# Reading the interface of a minibinder against a carbohydrate-binding domain

A phenylalanine on a beta strand sits in the middle of this binding site, between a strand edge open to backbone pairing and a patch of nonpolar and acidic side chains. The target is a carbohydrate-binding domain-containing protein from Planctomycetota, and a 70-residue minibinder meets it mainly with its second strand and first helix. Every structure and outcome here is a computed prediction; none was measured in an experiment.

Target sequence: MPLVNPASVFNLRFPCSWKERLWPPAESHLDKACYLPRLAGITDVPDILEIAVGWNEAGLGVRAKVEGLSGSRWCQPTKPEDSDGLHLWIATRPTGESHRAGRFCQRLALLPTGGGKSADKPVAVAAQIPRTSEEASSLPPDAVFIEAVNSSTGWQIEAFLTAPALPGWDPEESPRLGFFAATIDRRLGKIPAFAPPEFPWESDPTTWAELQLIR

Starting binder, the first current lead: GVWPVYVDGILVEVNVDSSDKKMAAIALRFVRRLLERSKREHEQGLKVGDIDEINRLLAAVRELEREVAQ

Backbone model:
């Protein structure tokens, strides 16, 4: 019995506002309207992530706060796919038709600690997207600016993802981003923000949300 | 198709297109739960939107859920 397998599409579409200043955090123009809806109750996953986004010509600003954690973070920059923190999947040329990540897709692990000589600084690391033929490569110097505040029950991260961190960044020509976020925590596992946990959000860009870059 | 839903004052468009019955059921349940949340927020005076349109969309998504469950 033949099975027809047309392209499956499931994504959410959010507005993402232009902001003149997105770095440093003390000067950031991210405001209440930049926060994305909290959908954990819809998908029956832990409701621990608060996340805001904004864009300008230089890149994408992200502010995230996670609460309700226990124990210590496990943050190993040499094993970014398994490390605790905020994981982002971004497509600068979202097509809605390819179920495999390609050259315009990037996964970033934003670790609230584990960086620096004493493993006590936040760090951003390119991470591998499953089922892609392209290996993650090291980020260029200064590709991502990141700050974090840590506590026993959670963390805050503010980051500015510059164009060098996002291959194909061109908001004039492509004013839409594929965008997915998940929290990884060694005790709670992998917690998707914008899709049912049954969906293949780690590897399939057709299940990522879409940021509509608006002014 | 595309399902327009207000959540937390934000218009969230959900695009669902799947021939896989299991994935379609999961996606339709997600849409229904978003609409139910939107309806509760509207009844509490917290959100904008048209309650009659929310109820029409709820009826539509519930019918699709029943069809997929067959």

## The strand edge and the helix beside it

Leu11Glu + Ile26Met + Ala27Leu is predicted to bind worse than the starting design. On the binder strand, Glu11 gains a backbone hydrogen bond and a salt bridge to target Arg13, which leucine only grazed. On the helix, Leu27 reaches beyond target Phe10 to Val9 and Phe199, while Met26 loses target Pro196. The binder shifts and gives up target Pro15 and Pro37, so local gains need not add up to a better interface.

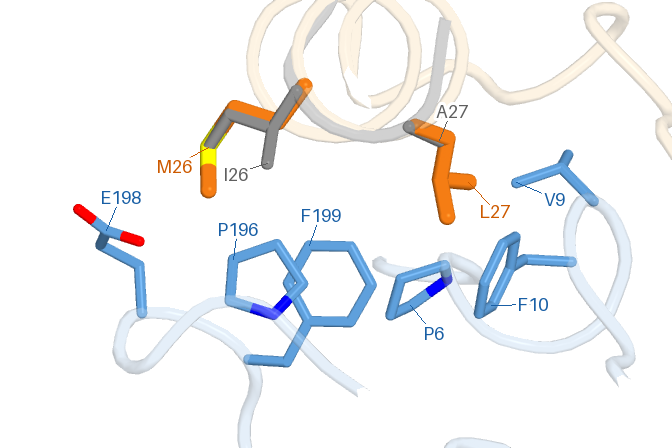
Ile26Met and Ala27Leu near target Val9, Phe10, Pro196 and Phe199, with old side chains gray, new ones orange and target residues blue. Only one of the repeated predictions is pictured each time, with dashes for its possible hydrogen bonds; some don't hold up in repeat predictions, and the text doesn't count them.

Val14Ser + Arg29Gln is also a poorer predicted binder. Strand residue Val14 lies against target Phe10 and Leu12; in a shifted pose, serine instead hydrogen-bonds to the backbone of target Val9. On the helix, Gln29 loses arginine's salt bridge to target Glu198. Either the lost nonpolar cover or the lost charge could be responsible.

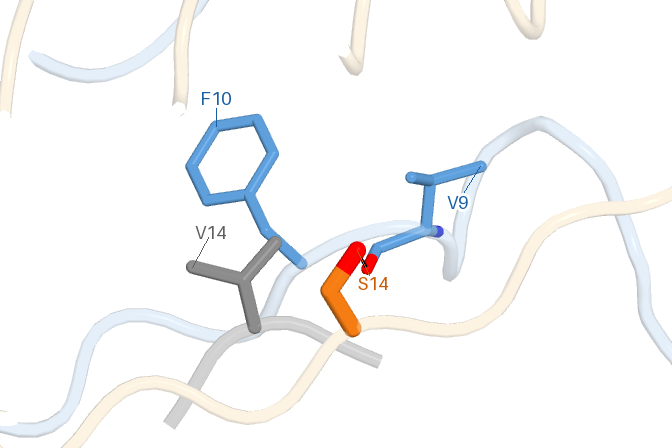
Val14Ser beside target Val9 and Phe10, with the old binder laid onto the new pose.

With Phe30Asn + Arg33Ala, the modelled interface deteriorates. The binder's Phe30 spans target Phe10, Leu12, Ile42, Thr43 and Pro196, whereas asparagine reaches only Phe10 and Ile42. Ala33 still touches target Ile42 but loses the hydrogen bond to its backbone and the salt bridge to target Asp44. Both helix positions probably benefit from their larger original side chains.

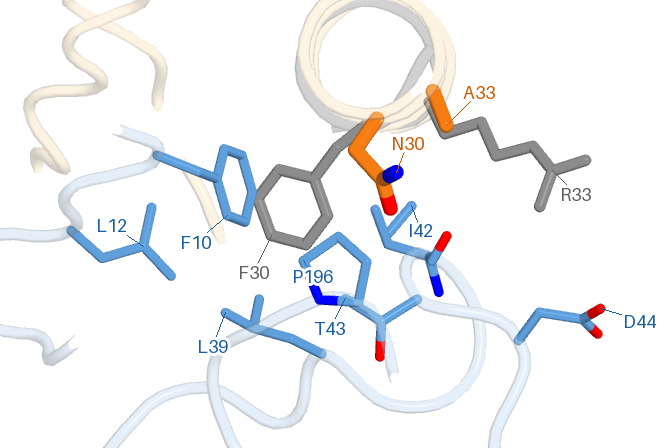
Phe30Asn and Arg33Ala facing target Phe10, Leu12, Ile42 and Asp44.

Asp8Ile + Glu13Tyr is predicted to bind about as well as the start, which remains the current lead. The binder adopts a different pose. Its loop residue 8 moves from the fringe of target Pro37 and Arg38 onto target Arg13, while Tyr13 trades glutamate's bonds to that arginine for contact with target Pro6. Similar outcomes can conceal different arrangements.

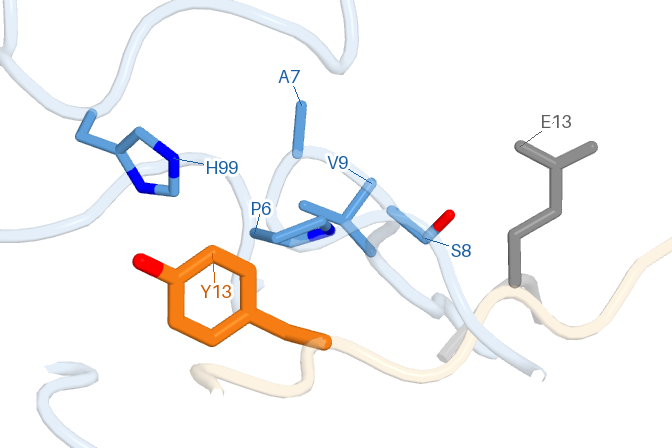
Glu13Tyr near target Pro6, Ala7, Ser8 and Val9, with the old binder superimposed on the new pose.

## Strand pairing and the loop around target Glu198

The calculation favors Glu13Thr + Ile26Arg, which becomes the current lead. On the helix, Arg26 keeps isoleucine's contacts with target Pro196, Glu198 and Phe199 and adds a salt bridge to Glu198. Arginine suits such a mixed surface because it has a nonpolar stem and a charged tip.

The strand also slides. Binder residue 13 now pairs its backbone with target Asn11 instead of Arg13, binder Leu11 takes over the pairing with Arg13, and binder Ile10 moves from target Pro15 to Leu12 and Phe14. Either change, or both, may account for the gain.

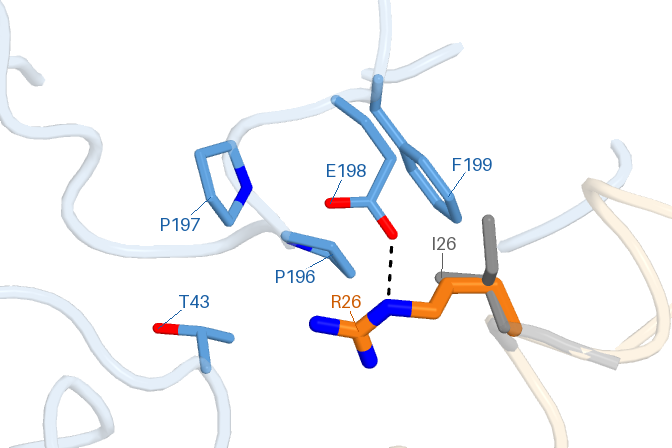
Ile26Arg beside target Pro196, Glu198 and Phe199.

Ile10Glu + Thr13Arg + Arg26Ile is predicted to bind far worse than this new lead. Glu10 leaves the patch of target Leu12, Phe14 and Pro37, plausibly because a charge is costly to bury there. Binder residues 11 and 13 lose their backbone pairing as the pose shifts, and Ile26 cannot keep the salt bridge to target Glu198.

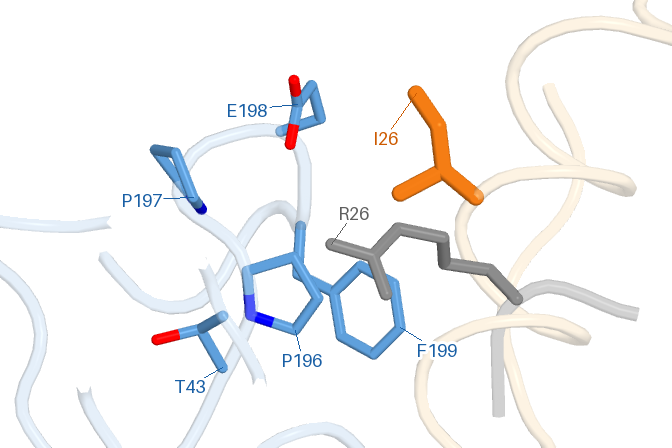
Arg26Ile against target Pro196, Glu198 and Phe199.

## Side chains along the paired strand

Ile10Trp + Val12Thr + Leu34Trp leaves predicted binding essentially unchanged and is not carried forward. Trp10 keeps target Phe14 and Pro37 while exchanging Leu12 for Pro15. Thr12 loses target Phe10 but hydrogen-bonds to the backbone of target Asn11, and helix residue Trp34 extends from target Ile42 to Leu12 and Leu39. Losses elsewhere, including the salt bridge from binder Arg26, may cancel these gains.

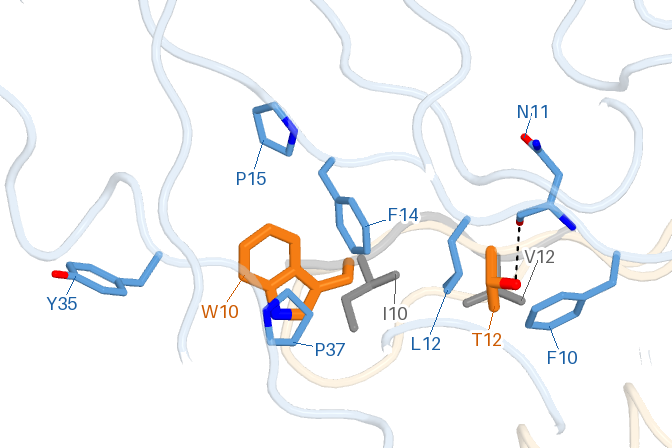
Ile10Trp and Val12Thr alongside target Asn11, Leu12, Phe14, Pro15 and Pro37.

Leu11Trp + Val12Asn is strongly disfavored by the calculation. Leu11 both pairs with and rests against target Arg13, but tryptophan finds no lasting contact. Asn12 bonds to that arginine's backbone instead and loses valine's contact with target Phe10. Binder Ile10 also comes off its nonpolar patch, suggesting that this end of the strand is unseated.

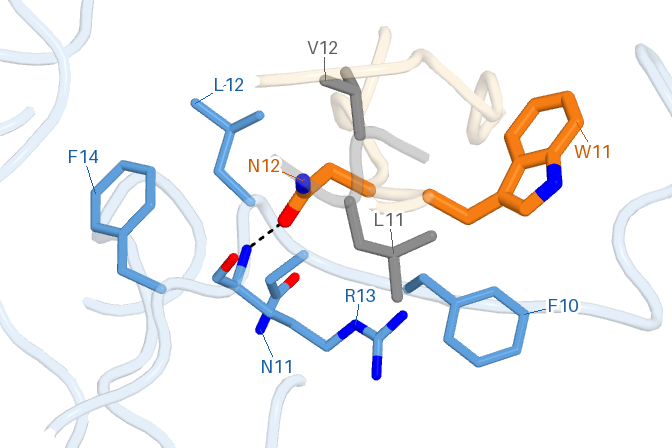
Leu11Trp and Val12Asn along the target strand from Phe10 to Phe14.

Val14Phe + Asn15Met gives a much poorer predicted binder. The binder's new Phe14 presses on target Phe10, which valine only brushes in the current lead, and Met15 preserves the backbone bond to target Val9. The pose shifts, drawing binder Ser18 and Met23 away from Val9. Crowding is possible, but the contacts do not clearly explain so large a drop.

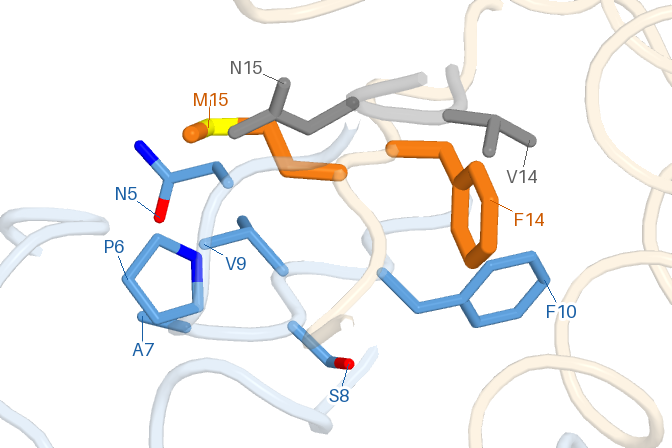
Val14Phe and Asn15Met near target Ser8, Val9 and Phe10.

The modelled interface deteriorates sharply with Ile10Tyr + Leu11Tyr + Val14Tyr. Tyr10 keeps isoleucine's partners, Tyr11 retains only the backbone bond to target Arg13, and Tyr14 scarcely reaches target Val9. Binder Ser18 and Met23 again leave Val9, and binder Ala27 leaves target Phe10. The rings may be too bulky together for the binder to sit as before.

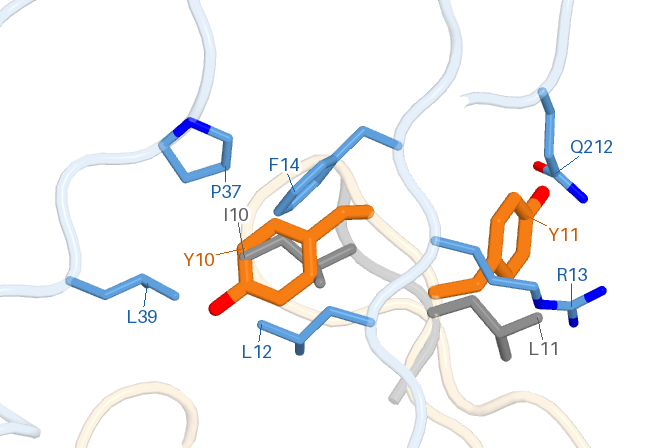
Ile10Tyr and Leu11Tyr beside target Leu12, Arg13, Phe14 and Pro37.

## The helix over target Ile42 and Asp44

Thr13Tyr + Phe30Trp + Arg33Leu is predicted to bind much worse. Tyr13 leans on target Arg13 but gives up pairing with target Asn11. Trp30 keeps most of phenylalanine's partners and adds target Phe194 and Pro196. Leu33 still touches target Ile42, yet cannot replace arginine's hydrogen bonds to the target backbone at Gly41 and Ile42 or its salt bridge to Asp44. Binder Arg26 loses its salt bridge too, and the wider nonpolar contact apparently does not compensate.

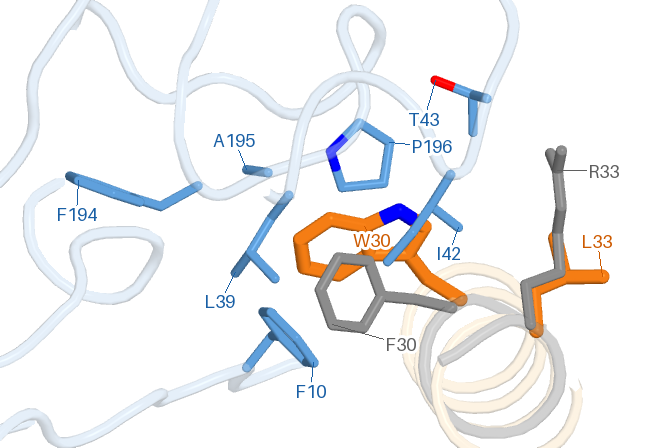
Phe30Trp and Arg33Leu among target Phe10, Leu39, Ile42, Phe194 and Pro196.

The calculation heavily disfavors Ile10Val + Arg29His + Arg33Phe. In the current lead, both helix arginines form salt bridges with target Asp44, and Ile10 covers target Leu12, Phe14 and Pro37. The changed binder cannot be placed reliably, so its contacts are unknown. Removing the positive charges facing Asp44 is one plausible cause.

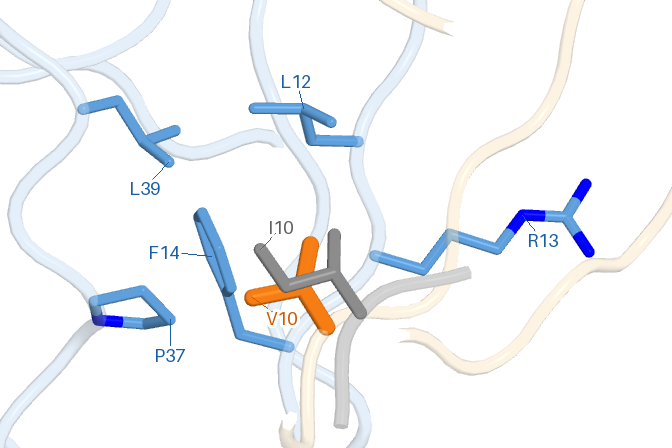
Ile10Val with target Leu12, Phe14 and Pro37.

## The margins of the interface

Pro4Ser + Ser19Pro + Glu36Gln is a better predicted binder and becomes the current lead. These positions lie in the binder's first strand, a loop and the first helix, and none holds a steady contact with the target before or after. The contacts therefore do not explain the gain. Proline might stiffen the loop, but its effect cannot be separated from the others.

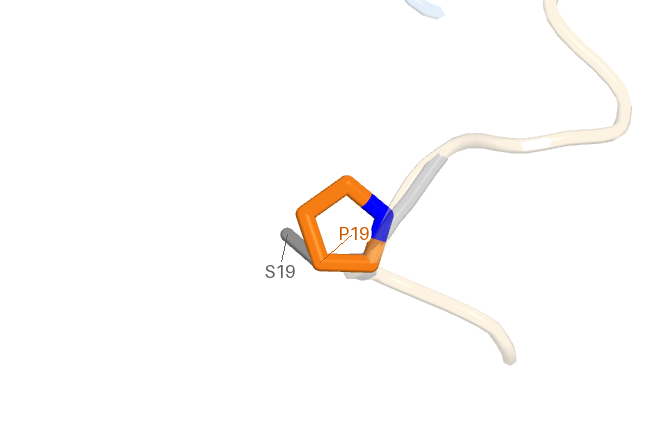
Ser19Pro in the binder, with no target residue close enough to be drawn.

Against that lead, Leu11Ile + Asn15Ile is predicted to bind far worse. Both strand positions keep their backbone bonds, to target Arg13 and Val9 respectively, and Ile15 adds target Ser8. Binder Ser18 loses target Val9, while new polar contacts appear elsewhere. Isoleucine branches close to the backbone and may fit awkwardly, though the contacts give little reason for a loss this large.

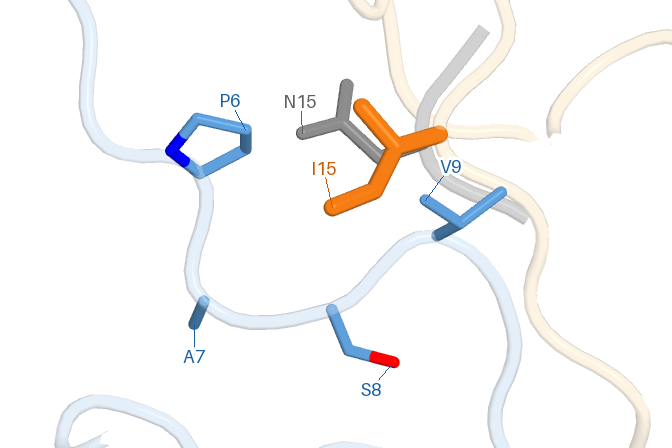
Asn15Ile next to target Pro6, Ala7, Ser8 and Val9.

Thr13Glu + His42Ile is disfavored by the calculation. Glu13 keeps the backbone bond to target Asn11 and adds a salt bridge to target Arg13, while binder helix position 42 has no steady target contact in either form. Only the contact between binder Arg26 and target Pro196 is lost, leaving the cause unclear. Surface salt bridges often yield little, since both charges are already well served by water.

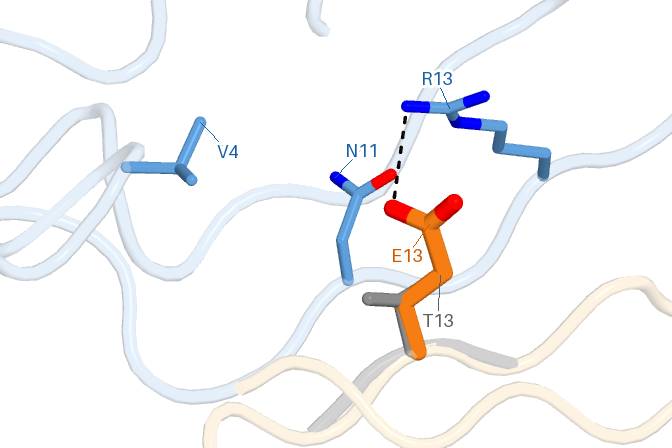
Thr13Glu near target Val4, Asn11 and Arg13.

With Arg26Asn + Leu34Tyr, the modelled interface deteriorates. Asn26 still touches target Pro196 and Phe199, but offers Glu198 a hydrogen bond in place of a salt bridge. Further along the helix, Tyr34 settles onto target Leu39 and Ile42, which leucine only skims. Binder Ile10 loses target Leu12, and binder Arg33 its bond to target Gly41. The lost charge or the added bulk could be at fault.

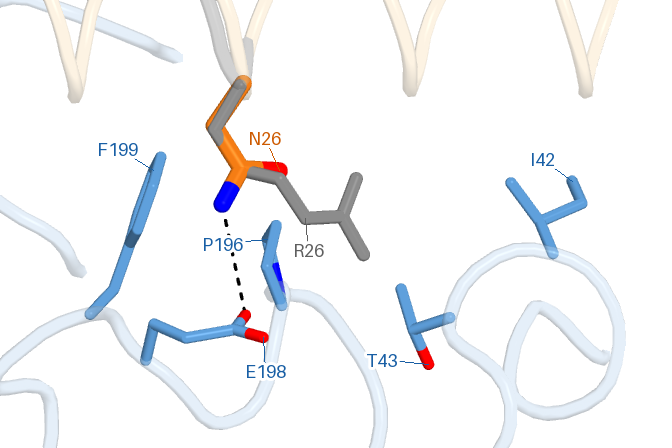
Arg26Asn facing target Pro196, Glu198 and Phe199.

## The whole interface

The best design carries Glu13Thr + Ile26Arg together with Pro4Ser + Ser19Pro + Glu36Gln. It is predicted to bind far better than the start, with a confidently modelled interface.

Its sequence: GVWSVYVDGILVTVNVDSPDKKMAARALRFVRRLLQRSKREHEQGLKVGDIDEINRLLAAVRELEREVAQ

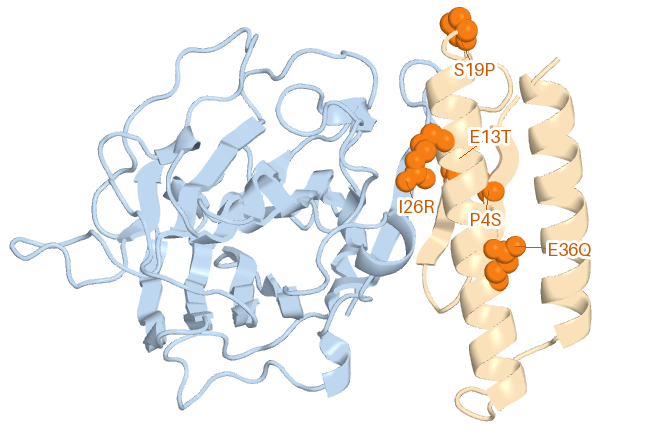
The whole final complex, with the target pale blue, the binder pale orange and side chains that differ from the start as orange spheres.

The predictions favor a binder strand whose residues 11, 13 and 15 pair through their backbones with target Arg13, Asn11 and Val9, using leucine, threonine and asparagine in the best design. Between and beside them, nonpolar Ile10 and Val12 cover target Phe10, Leu12, Phe14 and Pro37.

On the binder helix, they favor aromatic Phe30 over target Phe10, Leu12, Leu39 and Ile42, supported by Met23 and small Ala27. Arginines flank this core: Arg26 meets target Glu198, Arg33 meets target Asp44 and the nearby backbone, and Arg37 bonds to the backbone of target Arg38.

The calculation disfavors designs that remove the arginine at 33, put a charge at 10, replace Leu11, Val14 or Asn15, or exchange Arg26 for a neutral residue. Because every design combines changes, these are patterns and not isolated effects. Extra bulk brings no predicted gain here, so check whether each new contact comes at the expense of strand pairing or the helix's salt bridges.